# Reshaping a minibinder's interface with an Algihabitans VOC family protein

The target, a VOC family protein from Algihabitans (possibly one domain of it): MQIDFPGLILFVEDYPACRRFYGETLGLAVVTEKTWDGGGLIAFAWGDTYLMIESGGKRQAEPDGSGSYSGGLPFILRLDVNDLEAPVARLEMAGIGLERRSYPWGEIAVFFDPNGTRLELKSPPTGDAGSGVR

The starting design, a 92-residue minibinder: MSLEELILEFEGILAKVATSPEVKKKAVKLLKKIIKAAEAEGNDDVAKKLKEVLKILEAVKPGEPGAPDLTIDVYLYAKRIRKQVERERRRQ

The predicted pose of the binder on its target:
Amino acid sequence: MQIDFPGLILFVEDYPACRRFYGETLGLAVVTEKTWDGGGLIAFAWGDTYLMIESGGKRQAEPDGSGSYSGGLPFILRLDVNDLEAPVARLEMAGIGLERRSYPWGEIAVFFDPNGTRLELKSPPTGDAGSGVR
Amino acid sequence: MSLEELILEFEGILAKVATSPEVKKKAVKLLKKIIKAAEAEGNDDVAKKLKEVLKILEAVKPGEPGAPDLTIDVYLYAKRIRKQVERERRRQ
């Protein structure tokens, strides 16, 4: 099997809130959109593929207190970025709470969409104290 | 405008193609212009690939089921072709 383009379709409960989150708060470019009474779908540019947000889903369960990396959630949307500072500042200005973490393999900012989906910004490690400016 | 800049412009006008016959017509017109530009540069491989994208775009029926799916295909293949053009230009 050869996959030409991977894709992800996220069915959400509050479509208008999620549309604003990905399109405005995150600033992802719109590929296509269609609205109808009581719902809609919108596809965003996402690397060399797309992320579609569509109405008709359910809100994600809350993370558990297990201490596991995912908090018991079924998946993480990870967005690799060169540097965390500008996108973190953008999210903080929009009122999005973030948790920052450091690992040997990278710097991480954890946050959630209005459907309870966990997202992560991930940047290369900042082993040199001055290398956070890139 | 360069060929890669024209394709990028085309990628950017697709948002309402799945719902607006007027926007679809504009996208078809622009893609036909880009195909002619690729032919004028002698880039027959890119022109051939863009003609396949045009077939998909022309099959879009705004407002009908599957119009968003076909529009996503148009976008992704156009972007892949633009990246090919960019790579070819760097080798020259």
């Amino acid at each position: 099997m050869q996959i030409d383009f991977p894709g992800l379709i996220l069915f959400v409960e509050d479509y208008p809130a999620c549309r604003r989150f990905y399109g405005e708060t995150l600033g992802l470019a719109v590929v296509t959109e269609k609205t109808w009474d009581g719902g809609g779908l919108i596809a965003f540019a996402w690397g060399d593929t797309y992320l579609m947000i569509e109405s008709g889903g359910k809100r994600q369960a809350e993370p558990d207190g297990s201490g596991s990396y995912s908090g018991g959630l079924p998946f993480i949307l990870r967005l690799d970025v060169n540097d965390l500072e500008a996108p973190v500042a953008r999210l903080e200005m929009a009122g999005i709470g973030l948790e920052r973490r450091s690992y040997p393999w990278g710097e991480i900012a954890v946050f959630f969409d209005p459907n309870g989906t966990r997202l992560e910004l991930k940047s290369p490690p900042t082993g040199d104290a001055g290398s956070g400016v890139r | 405008m360069s060929l890669e800049e024209l394709i990028l412009e085309f990628e950017g006008i697709l948002a309402k193609v799945a719902t607006s016959p007027e926007v679809k017509k504009k996208a078809v017109k622009l893609l036909k212009k880009i195909i002619k530009a690729a032919e004028a540069e002698g880039n027959d491989d890119v022109a051939k690939k863009l003609k396949e994208v045009l077939k998909i775009l022309e099959a879009v029926k705004p407002g009908e089921p599957g119009a968003p799916d076909l529009t996503i295909d148009v976008y992704l293949y156009a972007k892949r072709i633009r990246k090919q053009v960019e790579r070819e230009r760097r080798r020259q």

The site spanned target strands carrying Val30's neighbors Val31 through Lys34, along with Leu41, Ala43, Thr49 and Tyr50, plus loops carrying Asp4, Phe5, Gly47 and Asp48. The binder's fourth helix lay across this surface, while its first helix and the following loop met the target's Glu33 and Lys34.

All structures and binding outcomes here were computed, and none was measured. Each trial made one or two swaps in the template, meaning the best design up to that point.

## The first and fourth helices

The first trial put serine in place of the binder's Lys16 and tyrosine in place of Arg80, which likely made a looser binder than the template. Lys16, on the first helix, had formed a salt bridge with the target's Glu33. Arg80, on the fourth, had bridged to Asp4, hydrogen-bonded to its backbone and rested against Phe5. Neither replacement could supply a positive charge, but the variant had no reliable predicted placement, and the cost could not be divided between the swaps.

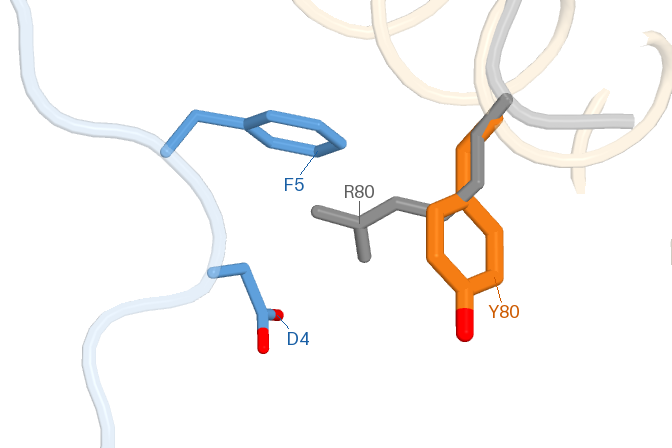
Tyrosine (orange) in place of the binder's Arg80 (gray), with the target's Asp4 and Phe5 in blue. Here and below, any dashes link polar atoms that lie close in one sampled model; only those that persist from model to model count as bonds in the text.

Next came aspartate in place of Pro68, early in the fourth helix. The predicted bottom line was binding unaffected. Proline had leaned on the target's Lys34 and Leu41, and aspartate kept the Leu41 contact while forming a salt bridge with Lys34. Exposed charge pairs often gain little over the same charges in water, which may explain the even trade.

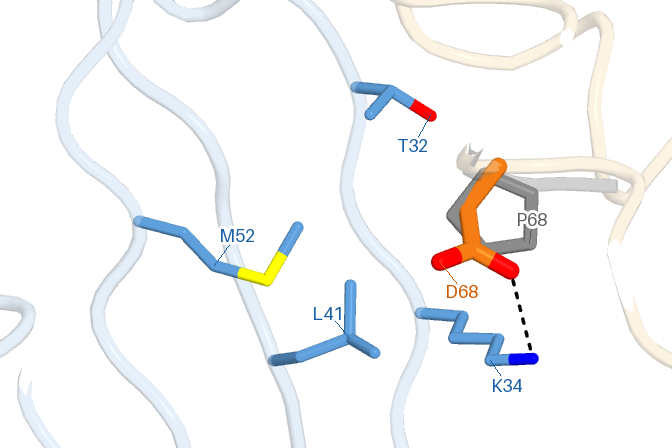
Aspartate in place of Pro68, near the target's Thr32, Lys34, Leu41 and Met52.

With tyrosine in place of Ala15 and aspartate in place of Arg80, binding would probably be severely compromised. Ala15, on the first helix, had made a backbone-to-backbone hydrogen bond with the target's Glu33, and the variant could not be placed with confidence. A large ring might have crowded that close approach, and aspartate might have repelled the target's Asp4, but neither effect was isolated.

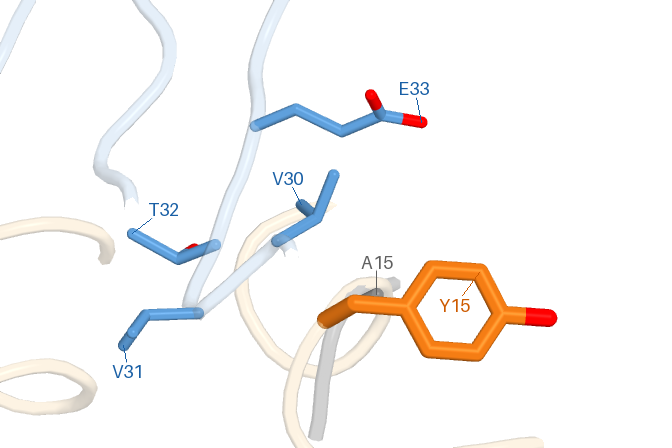
Tyrosine in place of Ala15, overlaid on the earlier pose beside the target's Val30 through Glu33.

For the binder carrying only leucine in place of Arg80, predicted association was disfavored relative to the template. No dependable pose emerged. Leucine could in principle cover the target's Phe5, but it offers neither a charge nor a side-chain hydrogen bond to Asp4, suggesting that the arginine's polar tip mattered.

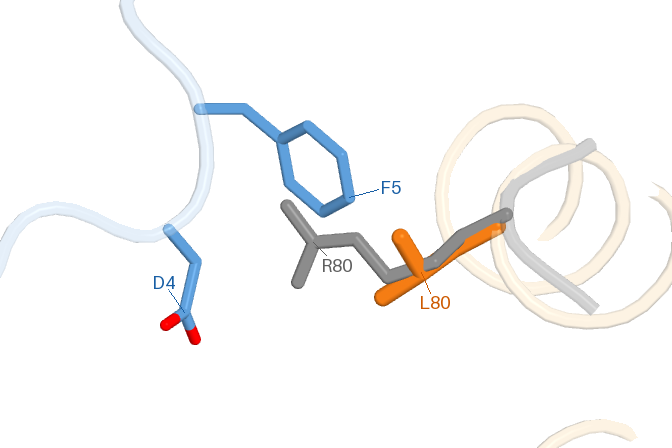
Leucine in place of Arg80, with the target's Asp4 and Phe5.

## Around the target's Thr32 and Lys34

Valine in place of both Thr19 and Thr71 was likely an improvement, and this variant became the template. Position 19, in the loop after the first helix, still lay against the target's Lys34, and position 71, on the fourth helix, still met Thr32. The binder's Gly63 also gained a backbone hydrogen bond to Lys34. Valine has threonine's shape with a methyl replacing the hydroxyl, so it may have been easier to bury against the carbon-rich parts of these neighbors. Credit belonged to the pair.

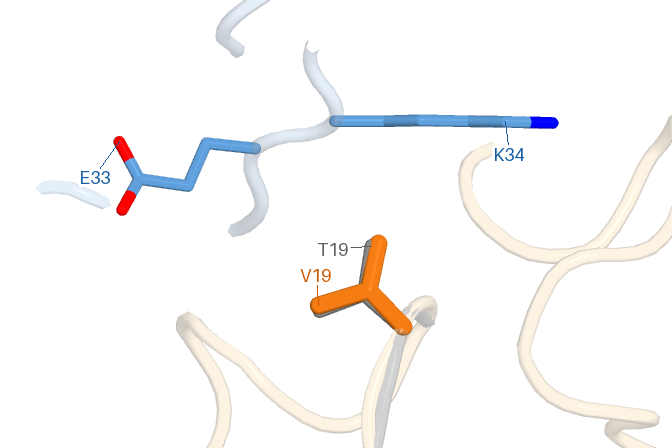
Valine in place of Thr19, beside the target's Glu33 and Lys34.

Glutamate in place of Pro65 likely left the binder neither tighter nor looser, and was not kept. This loop position only grazed the target's Lys34, before and after. The new negative charge formed no salt bridge despite the nearby lysine.

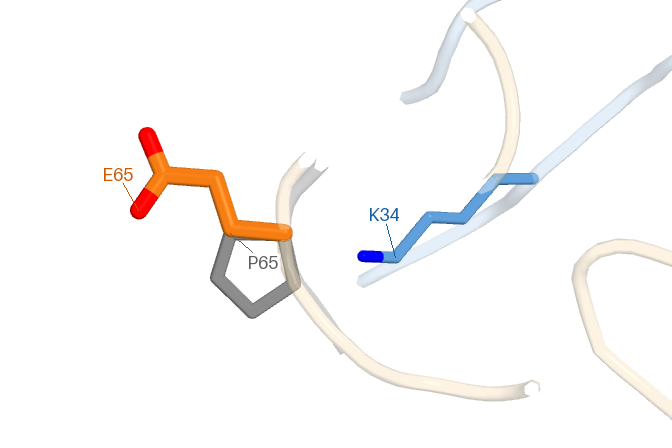
Glutamate in place of Pro65, near the target's Lys34.

The following trial combined aspartate in place of Pro65 with glutamate in place of Pro68, and the computed bottom line was again no real change. Both acids formed salt bridges with the target's Lys34, and Glu68 touched Thr32 as well as Lys34 and Leu41. Meanwhile, the hydrogen bond from the binder's Gly63 disappeared. Additional charge pairs did not add up to a better design, so both prolines stayed.

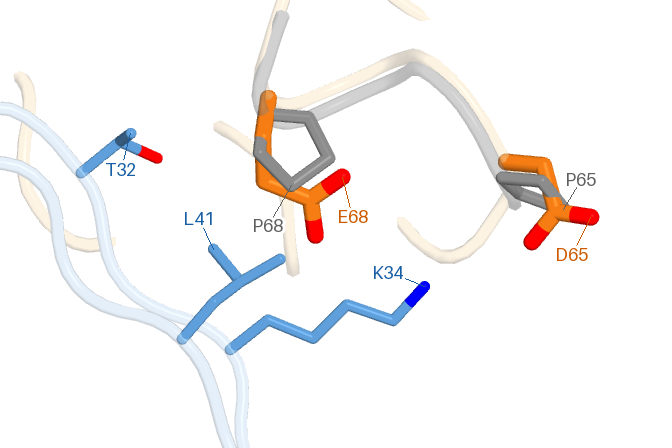
Glutamate in place of Pro68 and aspartate in place of Pro65, with the target's Thr32, Lys34 and Leu41.

With leucine in place of Pro68 and aspartate in place of Leu76, binding would be expected to suffer badly. The prediction settled on no trustworthy arrangement. Leu76, midway along the fourth helix, had nestled against the target's Phe5, Thr49 and Tyr50, where burying a charge would plausibly be costly. However, losing the proline beside Lys34 and Leu41 could also have contributed.

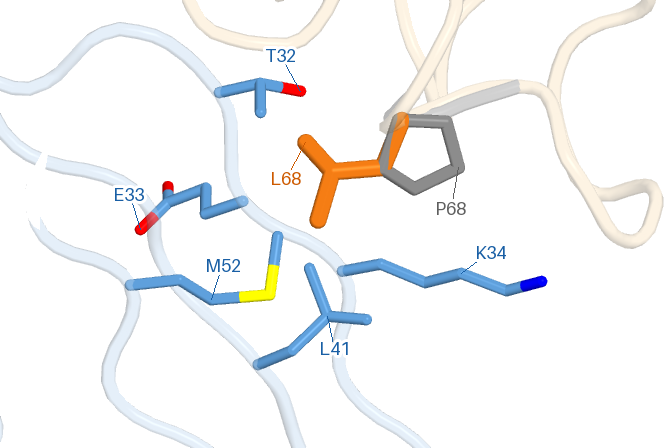
Leucine in place of Pro68, overlaid on the earlier pose near the target's Thr32, Lys34 and Leu41.

Aspartate in place of Pro68 was then tried on the template with the two valines, and modelled association was strongly disfavored. Where proline had met the target's Lys34 and Leu41, the variant gave no convincing pose at all. The same swap had been neutral in the starting design, and the contacts did not explain the difference. Tolerance in one background evidently need not carry into another.

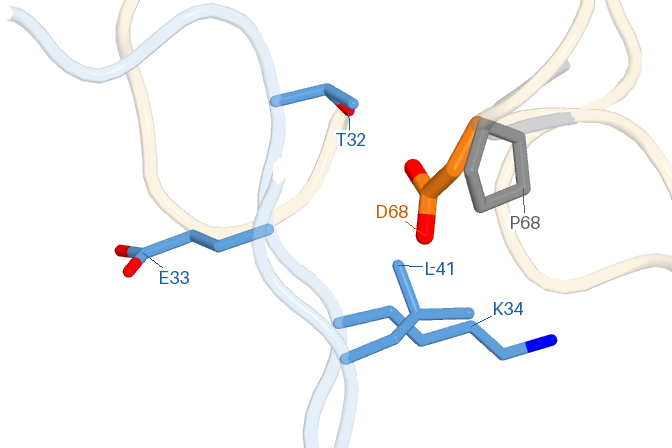
Aspartate in place of Pro68, overlaid on the earlier pose near the target's Thr32 through Lys34 and Leu41.

## Along the fourth helix, and the binder's N-terminus

Lysine in place of Arg80 was likely a setback. In this template, arginine hydrogen-bonded to the backbone of the target's Asp4 and lay against Phe5. Lysine kept only the Phe5 contact, and the binder's Gly63 also lost its bond to Lys34. Positive charge alone seemed insufficient, perhaps because arginine's longer reach and broad hydrogen-bonding tip suited that backbone better.

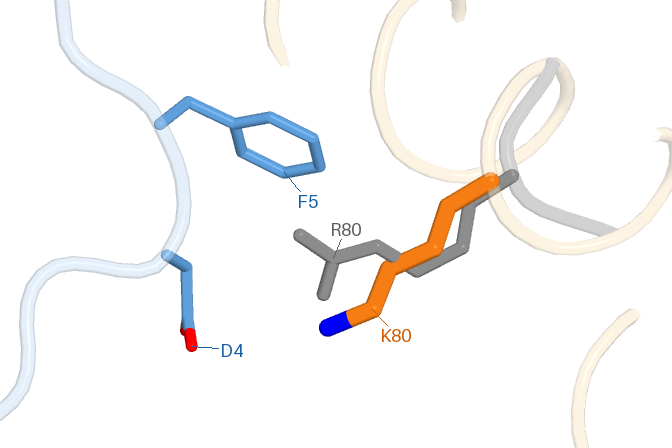
Lysine in place of Arg80, with the target's Asp4 and Phe5.

Threonine in place of Ser2 likely made the binder no tighter and no looser. Neither residue, at the binder's N-terminus, made lasting contact with the target, so the extra methyl had little to act on. Serine stayed.

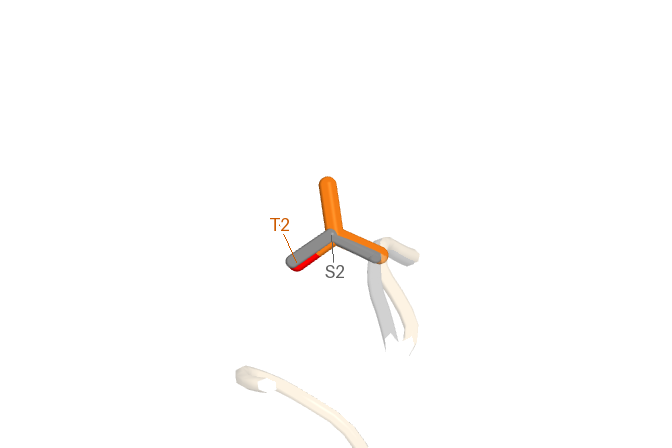
Threonine in place of Ser2, with no target residue close enough to draw.

The predicted bottom line on valine in place of Ile72 was poorer binding. From the fourth helix, isoleucine had reached the target's Thr32, Ala43 and Tyr50, whereas valine reached only Tyr50. The binder's Lys16 also stopped resting against Glu33. Valine is just one carbon smaller, but that probably left this hydrophobic patch underfilled.

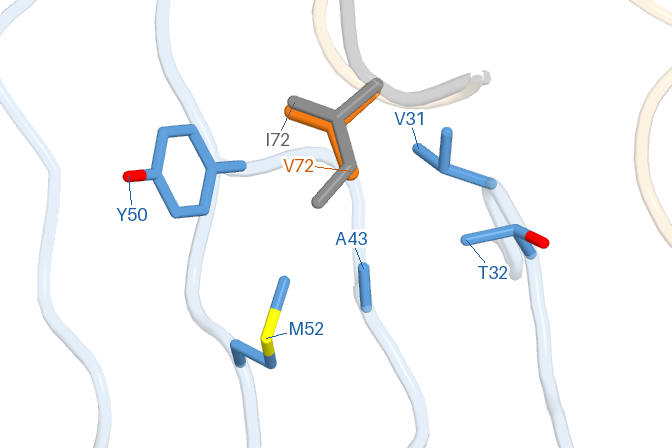
Valine in place of Ile72, among the target's Val31, Thr32, Ala43, Tyr50 and Met52.

If leucine were put in place of Arg80 on this template, binding would probably be compromised, as on the starting design. This time the pose was interpretable: leucine touched the target's Phe5 but lost the bond to the Asp4 backbone. Elsewhere, the binder's Lys79 gained a salt bridge with Asp48, while Lys16 lost its close fit against Glu33. The new bridge apparently did not cover the losses.

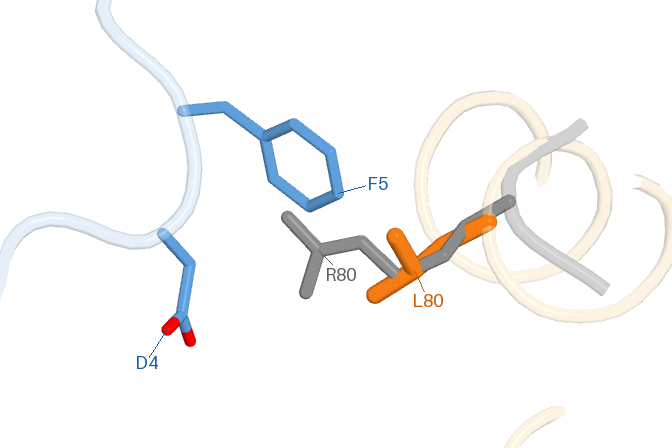
Leucine in place of Arg80, beside the target's Asp4 and Phe5.

For the binder carrying glutamine in place of Arg80, computed association was also disfavored. Glutamine can donate hydrogen bonds, yet it made none to the target's Asp4 and only brushed Phe5. Like lysine and leucine, it is shorter than arginine, and all of them missed the same backbone bond.

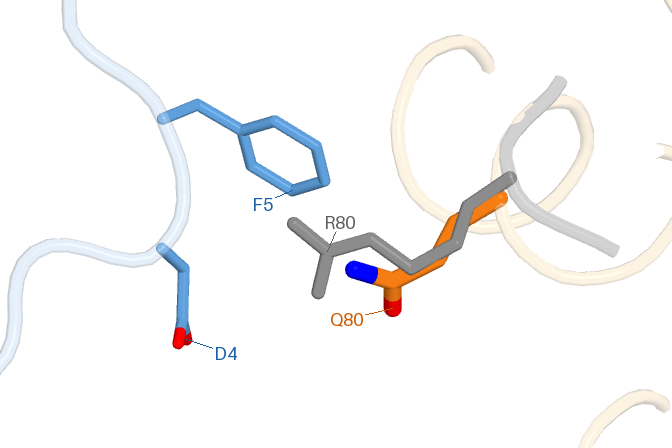
Glutamine in place of Arg80, near the target's Asp4 and Phe5.

## The loop after the first helix

Glutamine in place of Ala18 was likely a major setback. Alanine had only skimmed the target's Thr32, and the variant could not be positioned reliably. The contacts gave no clear cause, though a slight touch from a small residue can mean there is little room for a bigger one.

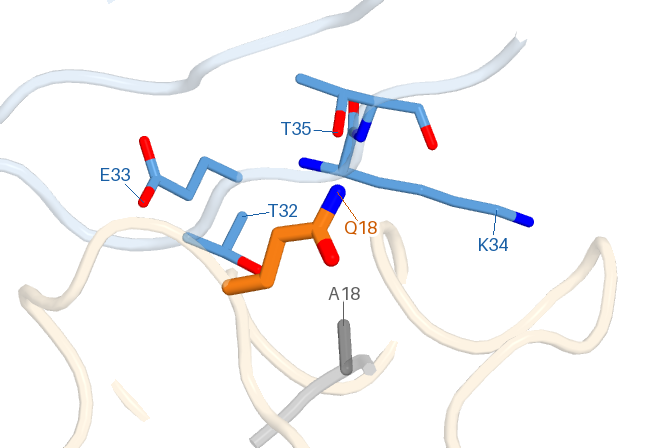
Glutamine in place of Ala18, overlaid on the earlier pose beside the target's Thr32 through Thr35.

## The target's loops and the edges of the site

Lysine in place of Asp73, on the fourth helix, likely made a much tighter binder, and it joined the valines in the template. Aspartate had made no consistent target contact, but lysine lay against the target's Phe5. The binder's Ile72 now reached Phe5 too, and Tyr77 settled against Asp4, although Gly63 lost its bond to Lys34. Lysine's carbon chain probably helped enclose the aromatic ring. Reversing the charge may also have suited the region around Asp4, though Lys73 formed no salt bridge.

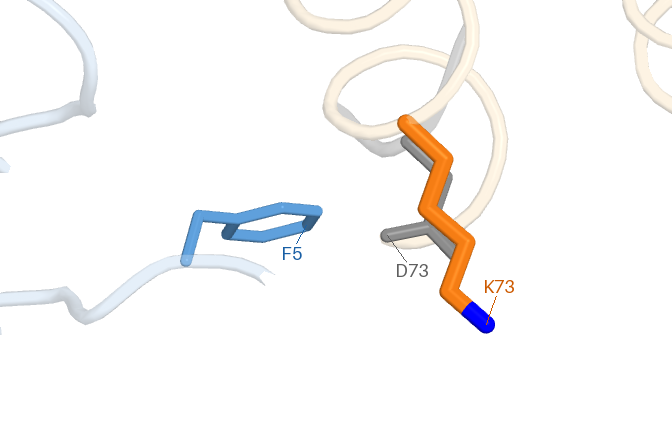
Lysine in place of Asp73, beside the target's Phe5.

For asparagine in place of Gly63 together with histidine in place of Lys79, the expected bottom line was binding unaffected, and neither swap was kept. Loop position 63 remained at the fringe of the target's Lys34. On the fourth helix, position 79 traded a hydrogen bond to the Gly47 backbone for one to Asp48, plausibly an even exchange.

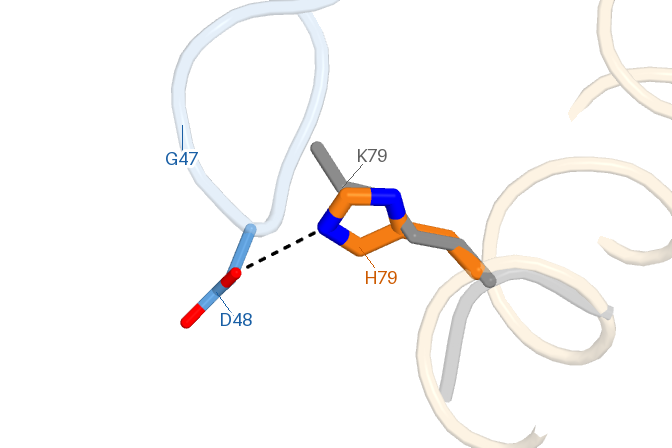
Histidine in place of Lys79, with the target's Gly47 and Asp48.

With aspartate in place of Pro68 and arginine in place of Glu86, binding would probably be greatly weakened. No credible pose was found. Glu86, late in the fourth helix, had not engaged the target, while Pro68 had met Lys34 and Leu41. The earlier result for Asp68 alongside the valines made it the likelier cause, but Arg86 was never tested alone.

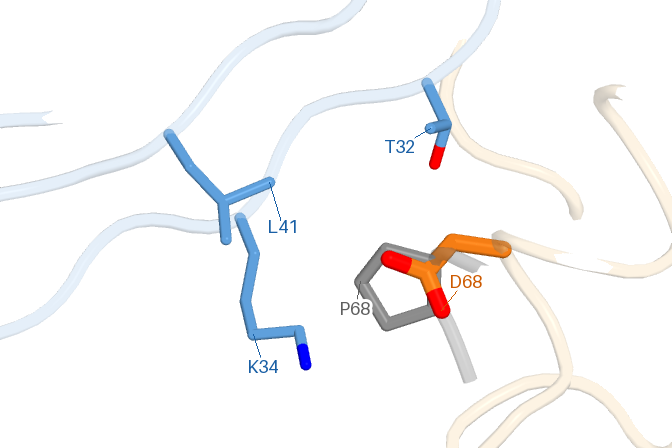
Aspartate in place of Pro68, with the target's Thr32, Lys34 and Leu41.

## The whole interface

The best design overall carried valine in place of Thr19 and Thr71, and lysine in place of Asp73. It was predicted to bind far better than the starting design, with a confidently modelled interface.

Its sequence: MSLEELILEFEGILAKVAVSPEVKKKAVKLLKKIIKAAEAEGNDDVAKKLKEVLKILEAVKPGEPGAPDLVIKVYLYAKRIRKQVERERRRQ

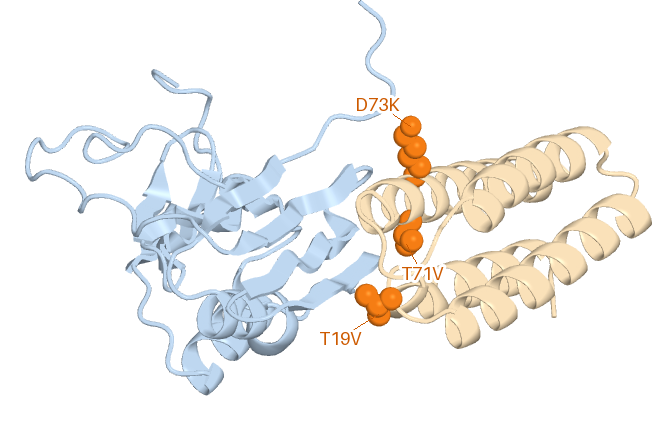
The final complex, with the target in pale blue, the binder in pale orange and the changed side chains as orange spheres.

The predictions favor a hydrophobic core along the binder's fourth helix. Position 72 suits a full-sized isoleucine against the target's Phe5, Thr32, Ala43 and Tyr50, flanked by Tyr75 over Val31 and Ala45, and Leu76 over Phe5 and Thr49. Valines at 19 and 71 are favored as a pair, against Lys34 and Thr32.

At the target's Asp4 and Phe5, the predictions favor a long lysine at 73 and arginine specifically at 80. The binder's Tyr77 also bonds to Asp4, while Ala15 and Lys16 hold Glu33, although none of these was tested alone. Position 79 appears to accept different hydrogen bonds to the Gly47 and Asp48 loop.

The modelled results argue against shrinking Ile72, replacing Arg80 or enlarging Ala18, and, less directly, against bulk at 15 or an acid at 76. Proline is the safer choice at 68: acids facing the target's Lys34 brought no predicted gain, even when they formed salt bridges.